The target is TonB from Idiomarina, or possibly one domain of it.

Target sequence: MKQALIAATLSFFIVSCASTEEATIPANQFLNLTAEEDADEVEQYWQVKNRAAPMYPPEAARNRVNGCVDLIFGIGSDGTVEGYRIESSYPKGVFDDYAAAALMKWTYEAAPENSERIPVLTHVQLNFTVEDSGPDPKYDTNCKDEENS

Starting binder sequence: MINIKVKLIPLEKLSEKARELISRFGLVAEVLDEDDHEEISKLLREDIKSLKDVKIVEIIVDKEDDFIIVQFIPN

Every structure and outcome here was computed, and none was confirmed by experiment.

## Variant 1: I4L+V6N+V28M+I60L

On the binder's first strand, I4 lay against the target's P54, L126 and F128, and V6 against its Y56 and V130. Second-strand I60 touched target M55, while loop residue V28 had no lasting contact. These swaps presumably made the binder far inferior to the starting design. No reliable pose emerged. Polar asparagine may have suited V6's hydrophobic site poorly, but no swap could be singled out.

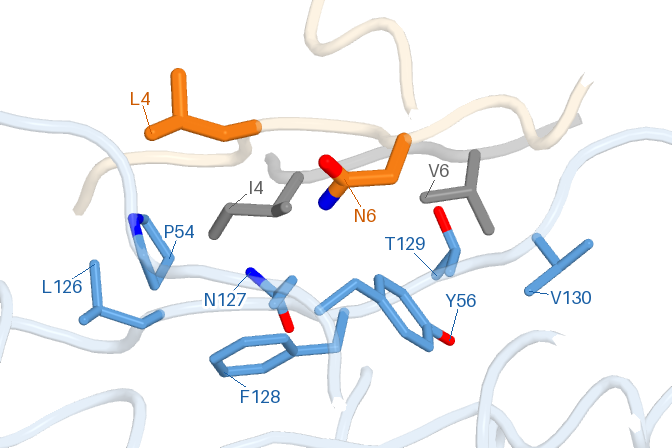
V6N and I4L near target P54, Y56, F128 and V130, with old side chains gray, new ones orange and target residues blue. Dashes in these pictures mark polar contacts in a single prediction; a bond that most other predictions lack is treated as absent in the text.

## Variant 2: I4W+K7N

Besides its side-chain packing, I4 made backbone hydrogen bonds to target N127 and T129, and K7 formed salt bridges with target E131 and D132. With these swaps, the binder was predicted to hold the target much less firmly. W4 kept the backbone bonds but traded F128 for A53, and N7 lost the salt bridges. Either change could have hurt.

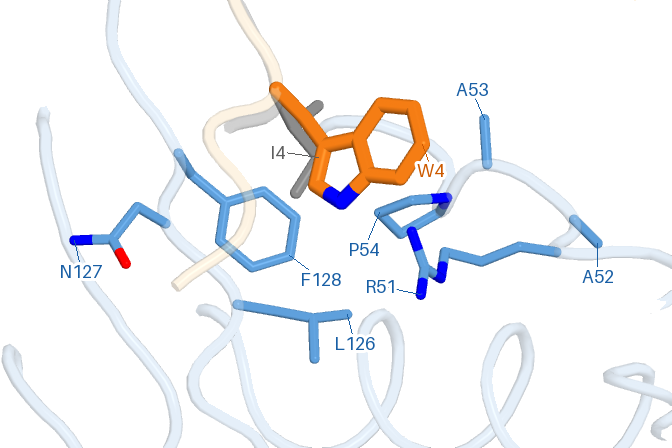
I4W near target A53, P54, L126 and F128.

## Variant 3: V6I+L8V+D65F+Q71K

V6 touched target Y56 and V130, L8 met target A61 and R64, and loop residue D65 grazed target R62. Third-strand Q71 hydrogen-bonded to the target backbone at P54 and Y56. The variant showed reduced predicted binding. I6 added A61, V8 kept its partners and F65 leaned on R62, but K71 lost the Y56 bond. Unlike glutamine, lysine's side chain cannot accept a hydrogen bond, which may have mattered.

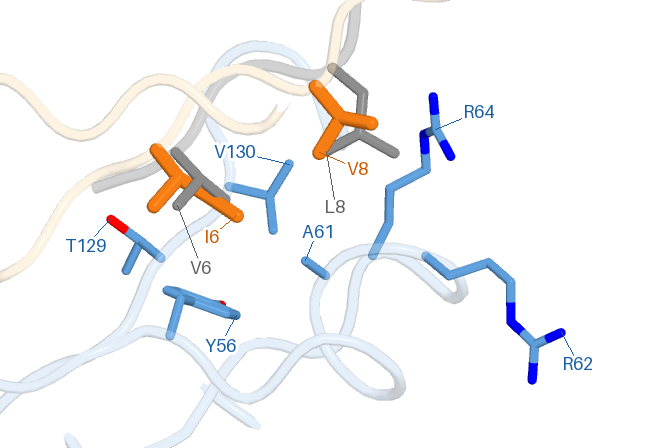
V6I and L8V near target Y56, A61, R64 and V130.

## Variant 4: M1Y+K5E

The binder's terminal M1 rested on target N127, and K5 brushed target T129. With both swaps in place, the modelled target was engaged worse than by the current lead, still the starting design. Y1 moved to Q125, and E5 stayed marginal. Adding negative charge near the target's acidic E131 was a possible cause.

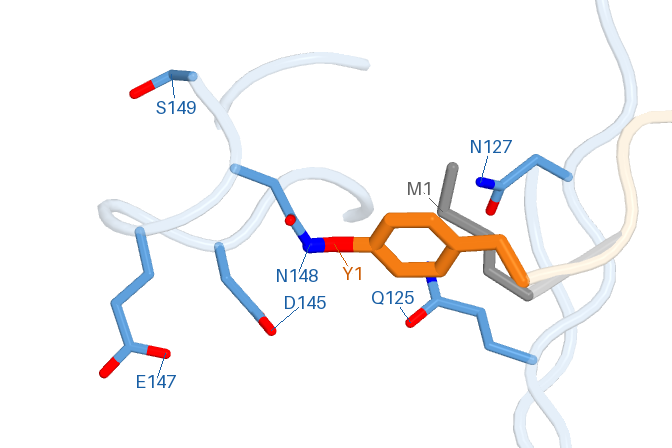
M1Y near target Q125 and N127.

## Variant 5: I4W

This time only I4 changed, at its site among target P54, L126 and F128. Swapped into the current lead, tryptophan severely impaired predicted binding. W4 reached R51 and A53 but lost F128, and binder Q71 lost its bond to target Y56. The large ring probably could not sit where isoleucine had. Variant 2 therefore did not need K7N to explain its drop.

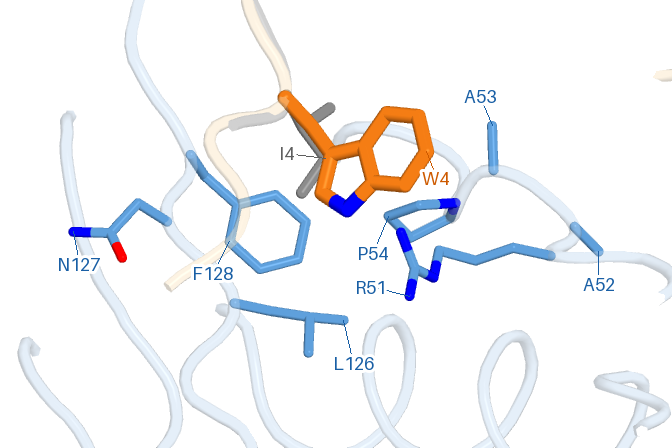
I4W alone, near target R51, A53, P54 and F128.

## Variant 6: V6T+E30V+F67Y+I69L

V6 sat against target Y56 and V130, and loop residue E30 skimmed target M55 and P58. On the third strand, F67 touched target R62 and I69 target A61. The swaps presumably left the binder inferior to the current lead.

T6 kept valine's partners, Y67 added a hydrogen bond to R62, L69 added P58, and V30 lost contact. The binder's K7 salt bridge to E131 and Q71 bond to Y56 also disappeared. Threonine matches valine's shape, but its hydroxyl may have been costly in a hydrophobic site.

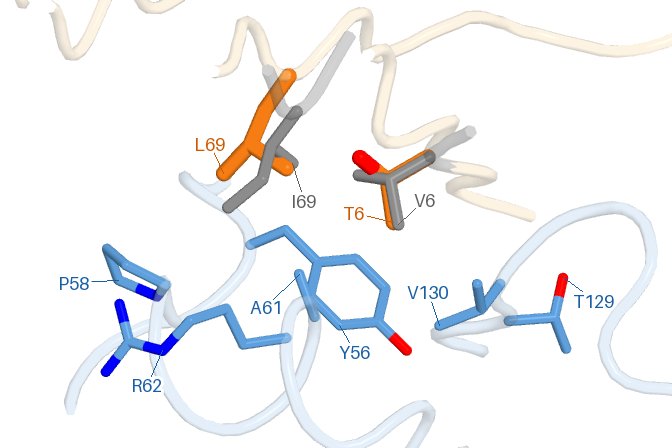
V6T and I69L near target Y56, P58, A61 and V130.

## Variant 7: V6M+D65W

The binder's V6 contacted target Y56 and V130, whereas D65 only grazed target R62. With this pair, the binder was expected to hold the target far less firmly. M6 added A61 and W65 settled against R62, so lost contacts did not explain it. The longer side chains may have crowded the interface.

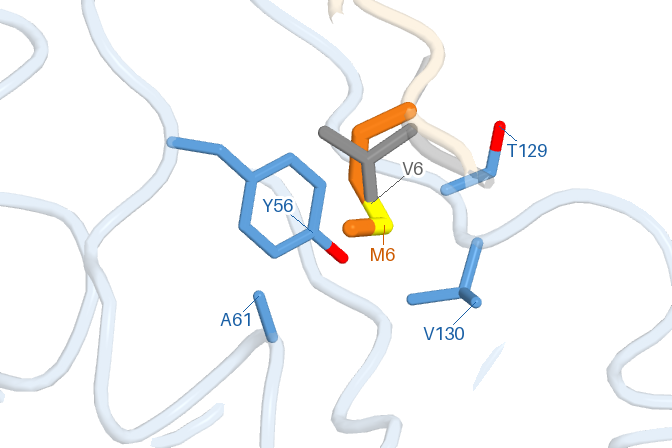
V6M near target Y56, A61 and V130.

## Variant 8: I2L+L8V+D62Y+Q71D

First-strand I2 touched target R51, W106, V124 and L126, and L8 target A61 and R64. Binder D62 formed a salt bridge with target R62, and Q71 bonded to the target backbone. This variant showed weaker computed binding. L2 lost V124, V8 traded R64 for V130, Y62 exchanged the salt bridge for contact with P58, and the shorter D71 lost the backbone bonds. Those polar losses were plausible causes.

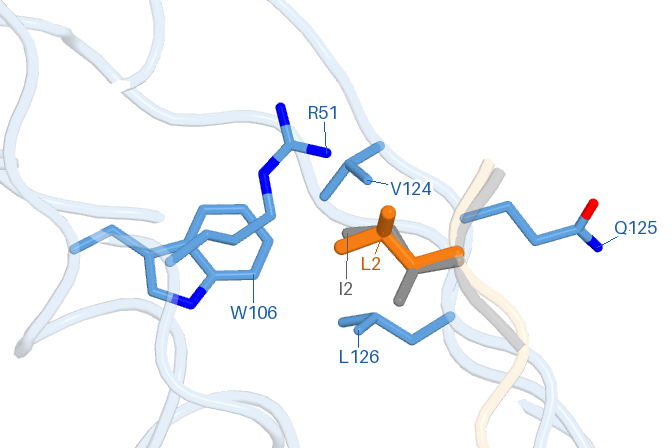
I2L near target R51, W106, V124 and L126.

## Variant 9: K5S+I60Y

Binder K5 lightly touched target T129, and I60 lay against target M55. With these in place, the target was predicted to be engaged about as well as by the current lead, which was retained. S5 hydrogen-bonded to T129 and Y60 still met M55. Both sites seemed tolerant, unless the effects cancelled.

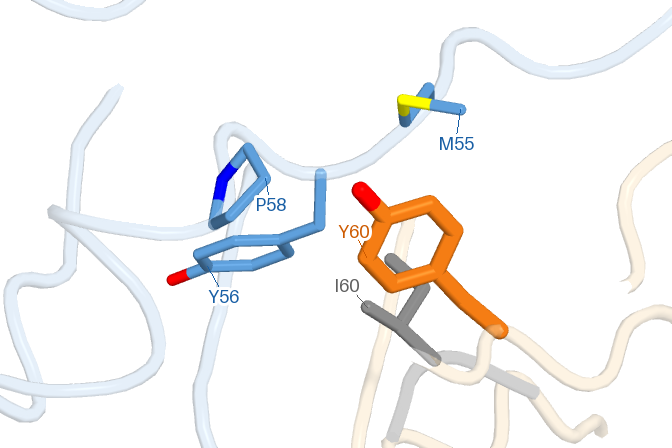
I60Y near target M55, Y56 and P58.

## Variant 10: I2T+L8R+Q71E+F72L

I2 sat among target R51, W106, V124 and L126, and L8 beside target A61 and R64. Q71 bonded to the target backbone, and F72 leaned on target E131. Together the swaps impaired modelled binding. T2 hydrogen-bonded to R51 but lost W106 and V124, E71 lost the P54 bond, and L72 scarcely reached E131. R8 also brought a positive charge close to R64, probably adding repulsion.

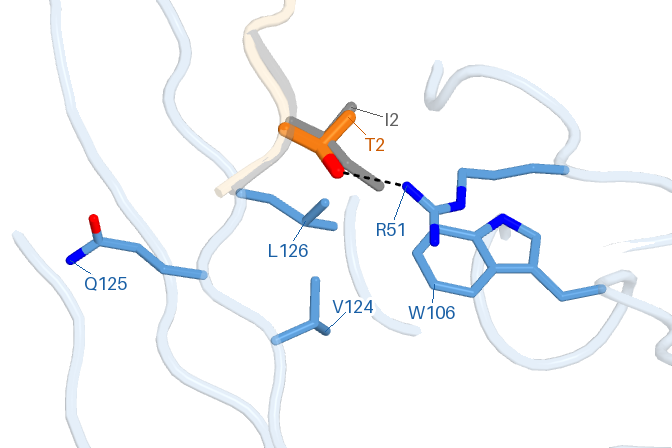
I2T near target R51, W106, V124 and L126.

## Variant 11: I2L

Besides touching target R51, W106, V124 and L126, I2 paired its backbone with target Q125 and N127. Leucine alone presumably made the binder superior, and this became the current lead. L2 kept the backbone bonds and only its L126 packing, so the contacts did not explain the gain. Variant 8's drop apparently came from its other swaps.

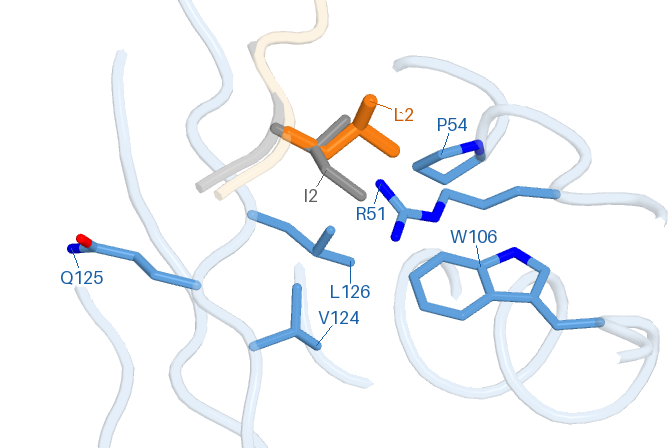
I2L alone, near target R51, W106, Q125 and L126.

## Variant 12: E30S+I69A

In the new lead, E30 formed a salt bridge with target R62, and I69 touched target A61. With both shortened, the binder was predicted to hold the target less firmly. S30 lost contact and A69 hardly reached A61, so either loss could have loosened the grip on this target helix.

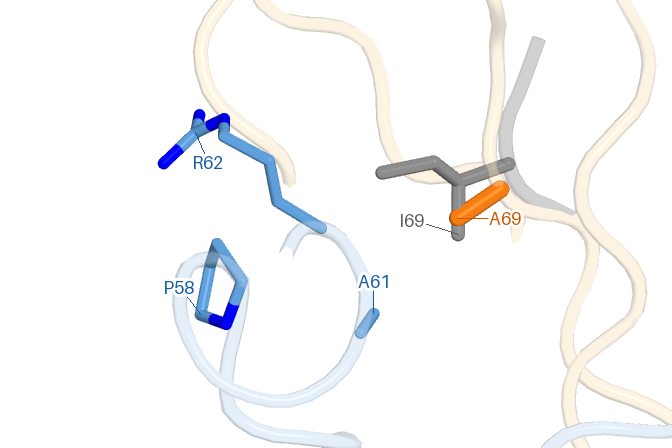
I69A near target P58, A61 and R62.

## Variant 13: S50E

S50, in a binder loop, just brushed target E131. The S50E variant showed reduced binding in the prediction. E50 made no lasting contact, and binder K7 lost its salt bridge to E131. The new carboxylate probably repelled this acidic patch or competed for the lysine.

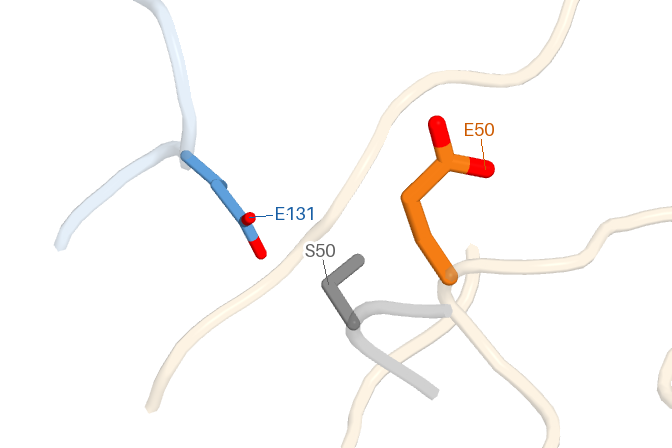
S50E near target E131.

## Variant 14: L2F+V6A+L8A+E30R

Binder L2 touched target L126, V6 met Y56 and V130, L8 met A61 and R64, and E30 paired with R62. With these swaps, the modelled target was engaged worse than by the current lead. F2 spread across R51 to P54 and W106, but A6 lost V130, A8 left its partners for R62, and R30 lost the salt bridge. Those losses probably outweighed anything the ring offered.

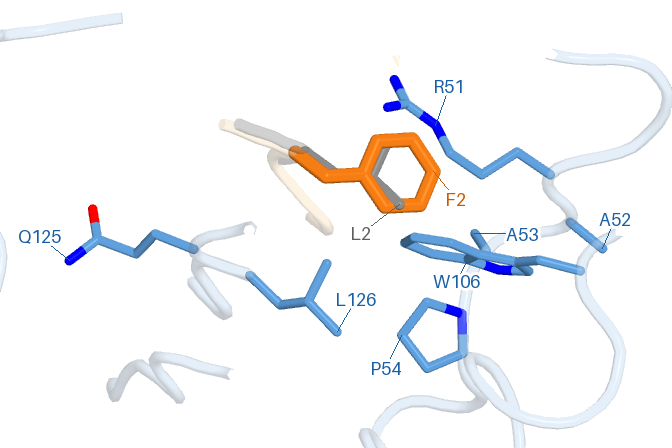
L2F near target R51, A53, P54, W106 and L126.

## Variant 15: M1N+K5H+K7L+I40L

M1 rested on target N127, K5 skimmed target T129 and E131, and K7 bridged to target E131 and D132. Helical I40 had no lasting contact. Swapped in together, they boosted predicted binding, and all were carried forward.

N1 hydrogen-bonded to the Q125 backbone, and H5 to T129 and E131. L7 lay against E131, while L40 stayed out of contact. The new hydrogen bonds may have more than repaid the lost salt bridges, which often contribute little when exposed to water.

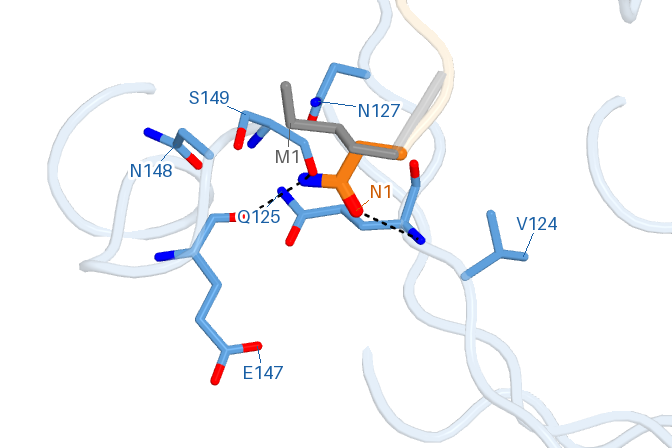
M1N near target Q125 and N127.

## Variant 16: D65N+P74K

Binder D65 grazed target R62, and P74, near the C-terminus, had no stable contact. This pair presumably made the binder superior again, giving a new current lead. N65 remained marginal, while K74 formed a salt bridge with target E131. Restoring a positive partner there was the likelier reason, though neither swap was tried alone.

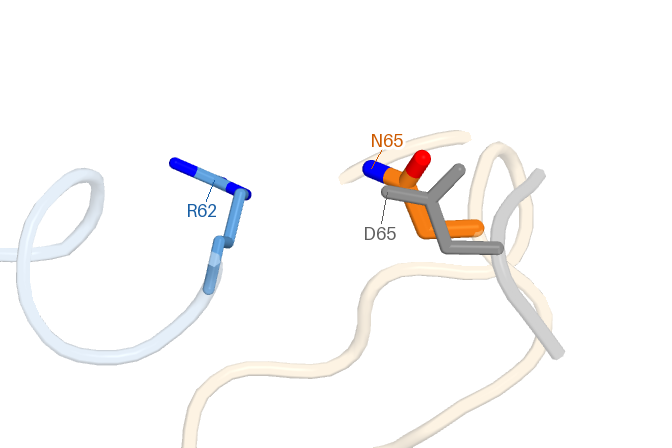
D65N near target R62.

## Variant 17: V6F+L7M+E30D+F72L

V6 touched target Y56 and V130, L7 and F72 flanked target E131, and E30 paired with target R62. With these swaps, the binder was computed to hold the target far less firmly.

The pose moved, and F6 took over position 4's backbone partners, N127 and T129, lying against A53, P54 and L126. M7 still met E131, but D30 and L72 lost contact, and binder I4 left target F128. The strand had apparently slipped by two residues, perhaps because phenylalanine did not fit valine's site.

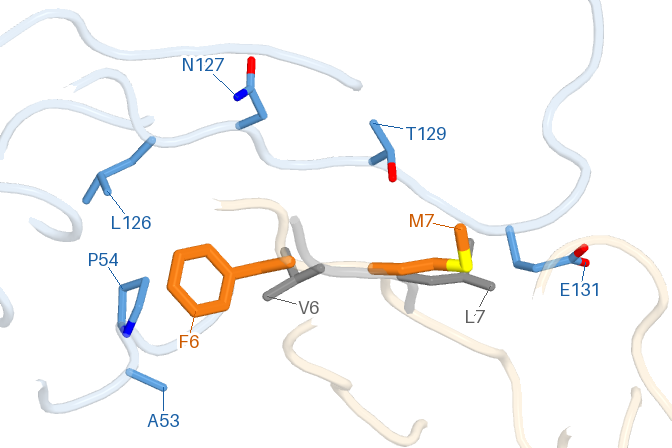
V6F and L7M near target P54, L126 and E131, with the old binder laid onto the new pose.

## Variant 18: L2M+A29E+S50K+N75Q

Binder L2 touched target L126, while loop residues A29, S50 and N75 made no lasting contact. The variant showed improved predicted binding and became the current lead. M2 added R51 and A53, binder N1 gained a backbone bond to R51, and K50 formed salt bridges with E131 and D132. E29 and Q75 stayed out of contact. Credit could not be divided, but charge complementarity at position 50 would also fit the S50E result.

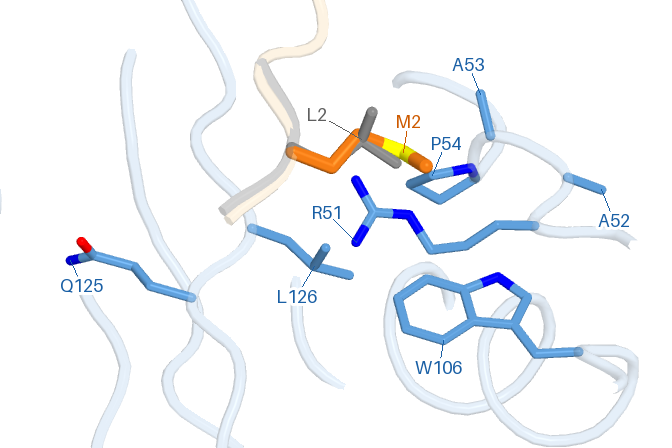
L2M near target R51, A53 and L126.

## Variant 19: I4M+E30R+V57Q+N65M

I4 sat against target P54 and F128, and E30 touched target P58 and paired with R62. Second-strand V57 met target A53, and N65 grazed target R62. With these in place, the target was expected to be engaged worse than by the current lead. M4 added A53 and L126, but Q57 largely lost A53 and M65 stayed marginal. R30 replaced a salt bridge with like charges side by side, a likely penalty.

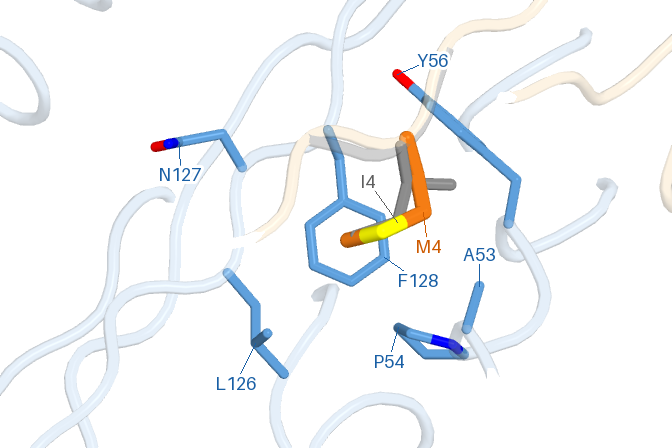
I4M near target A53, P54, L126 and F128.

## The final design

Variant 18 was the best overall, with a confidently modelled interface and far better predicted binding than the start. It carried M1N+I2M+K5H+K7L+A29E+I40L+S50K+D65N+P74K+N75Q.

Final binder sequence: NMNIHVLLIPLEKLSEKARELISRFGLVEEVLDEDDHEELSKLLREDIKKLKDVKIVEIIVDKENDFIIVQFIKQ

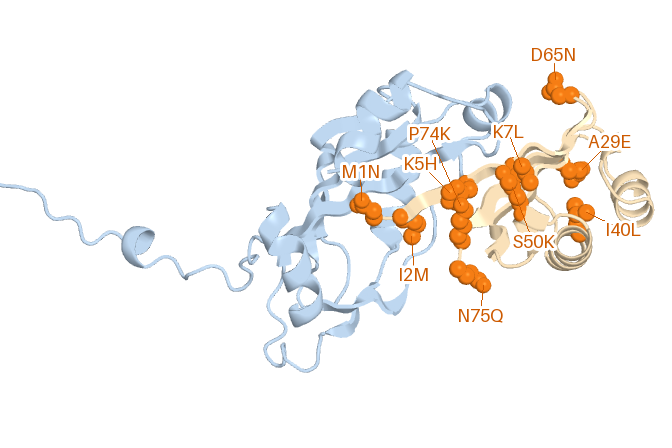
The final complex, with the target pale blue, the binder pale orange and side chains changed from the start as orange spheres.

## What this target wants

The predictions favored a binder strand paired with the target's Q125 to E131 through the backbone of positions 2, 4 and 6. Compact, branched hydrophobic residues suited the last two: isoleucine against P54 and F128, and valine against Y56 and V130. Every variant that changed either fared worse, although only I4W was isolated. Position 2 accepted leucine or methionine against L126, and hydrogen-bonding side chains at 1 and 5 accompanied a gain.

They also favored complementary charge, with binder lysines at 50 or 74 facing the target's acidic E131 region, and binder E30 and D62 facing target R62. Binder L8, F67 and I69 covered the target's A61 to R64, and Q71 bonded to its backbone at P54 and Y56. These stayed in every lead.

The predictions argued against bulky rings at 4, probably also at 6, and against like charges near target E131, R62 or R64. Extra contacts alone were a poor guide, since several variants gained them and still lost predicted binding.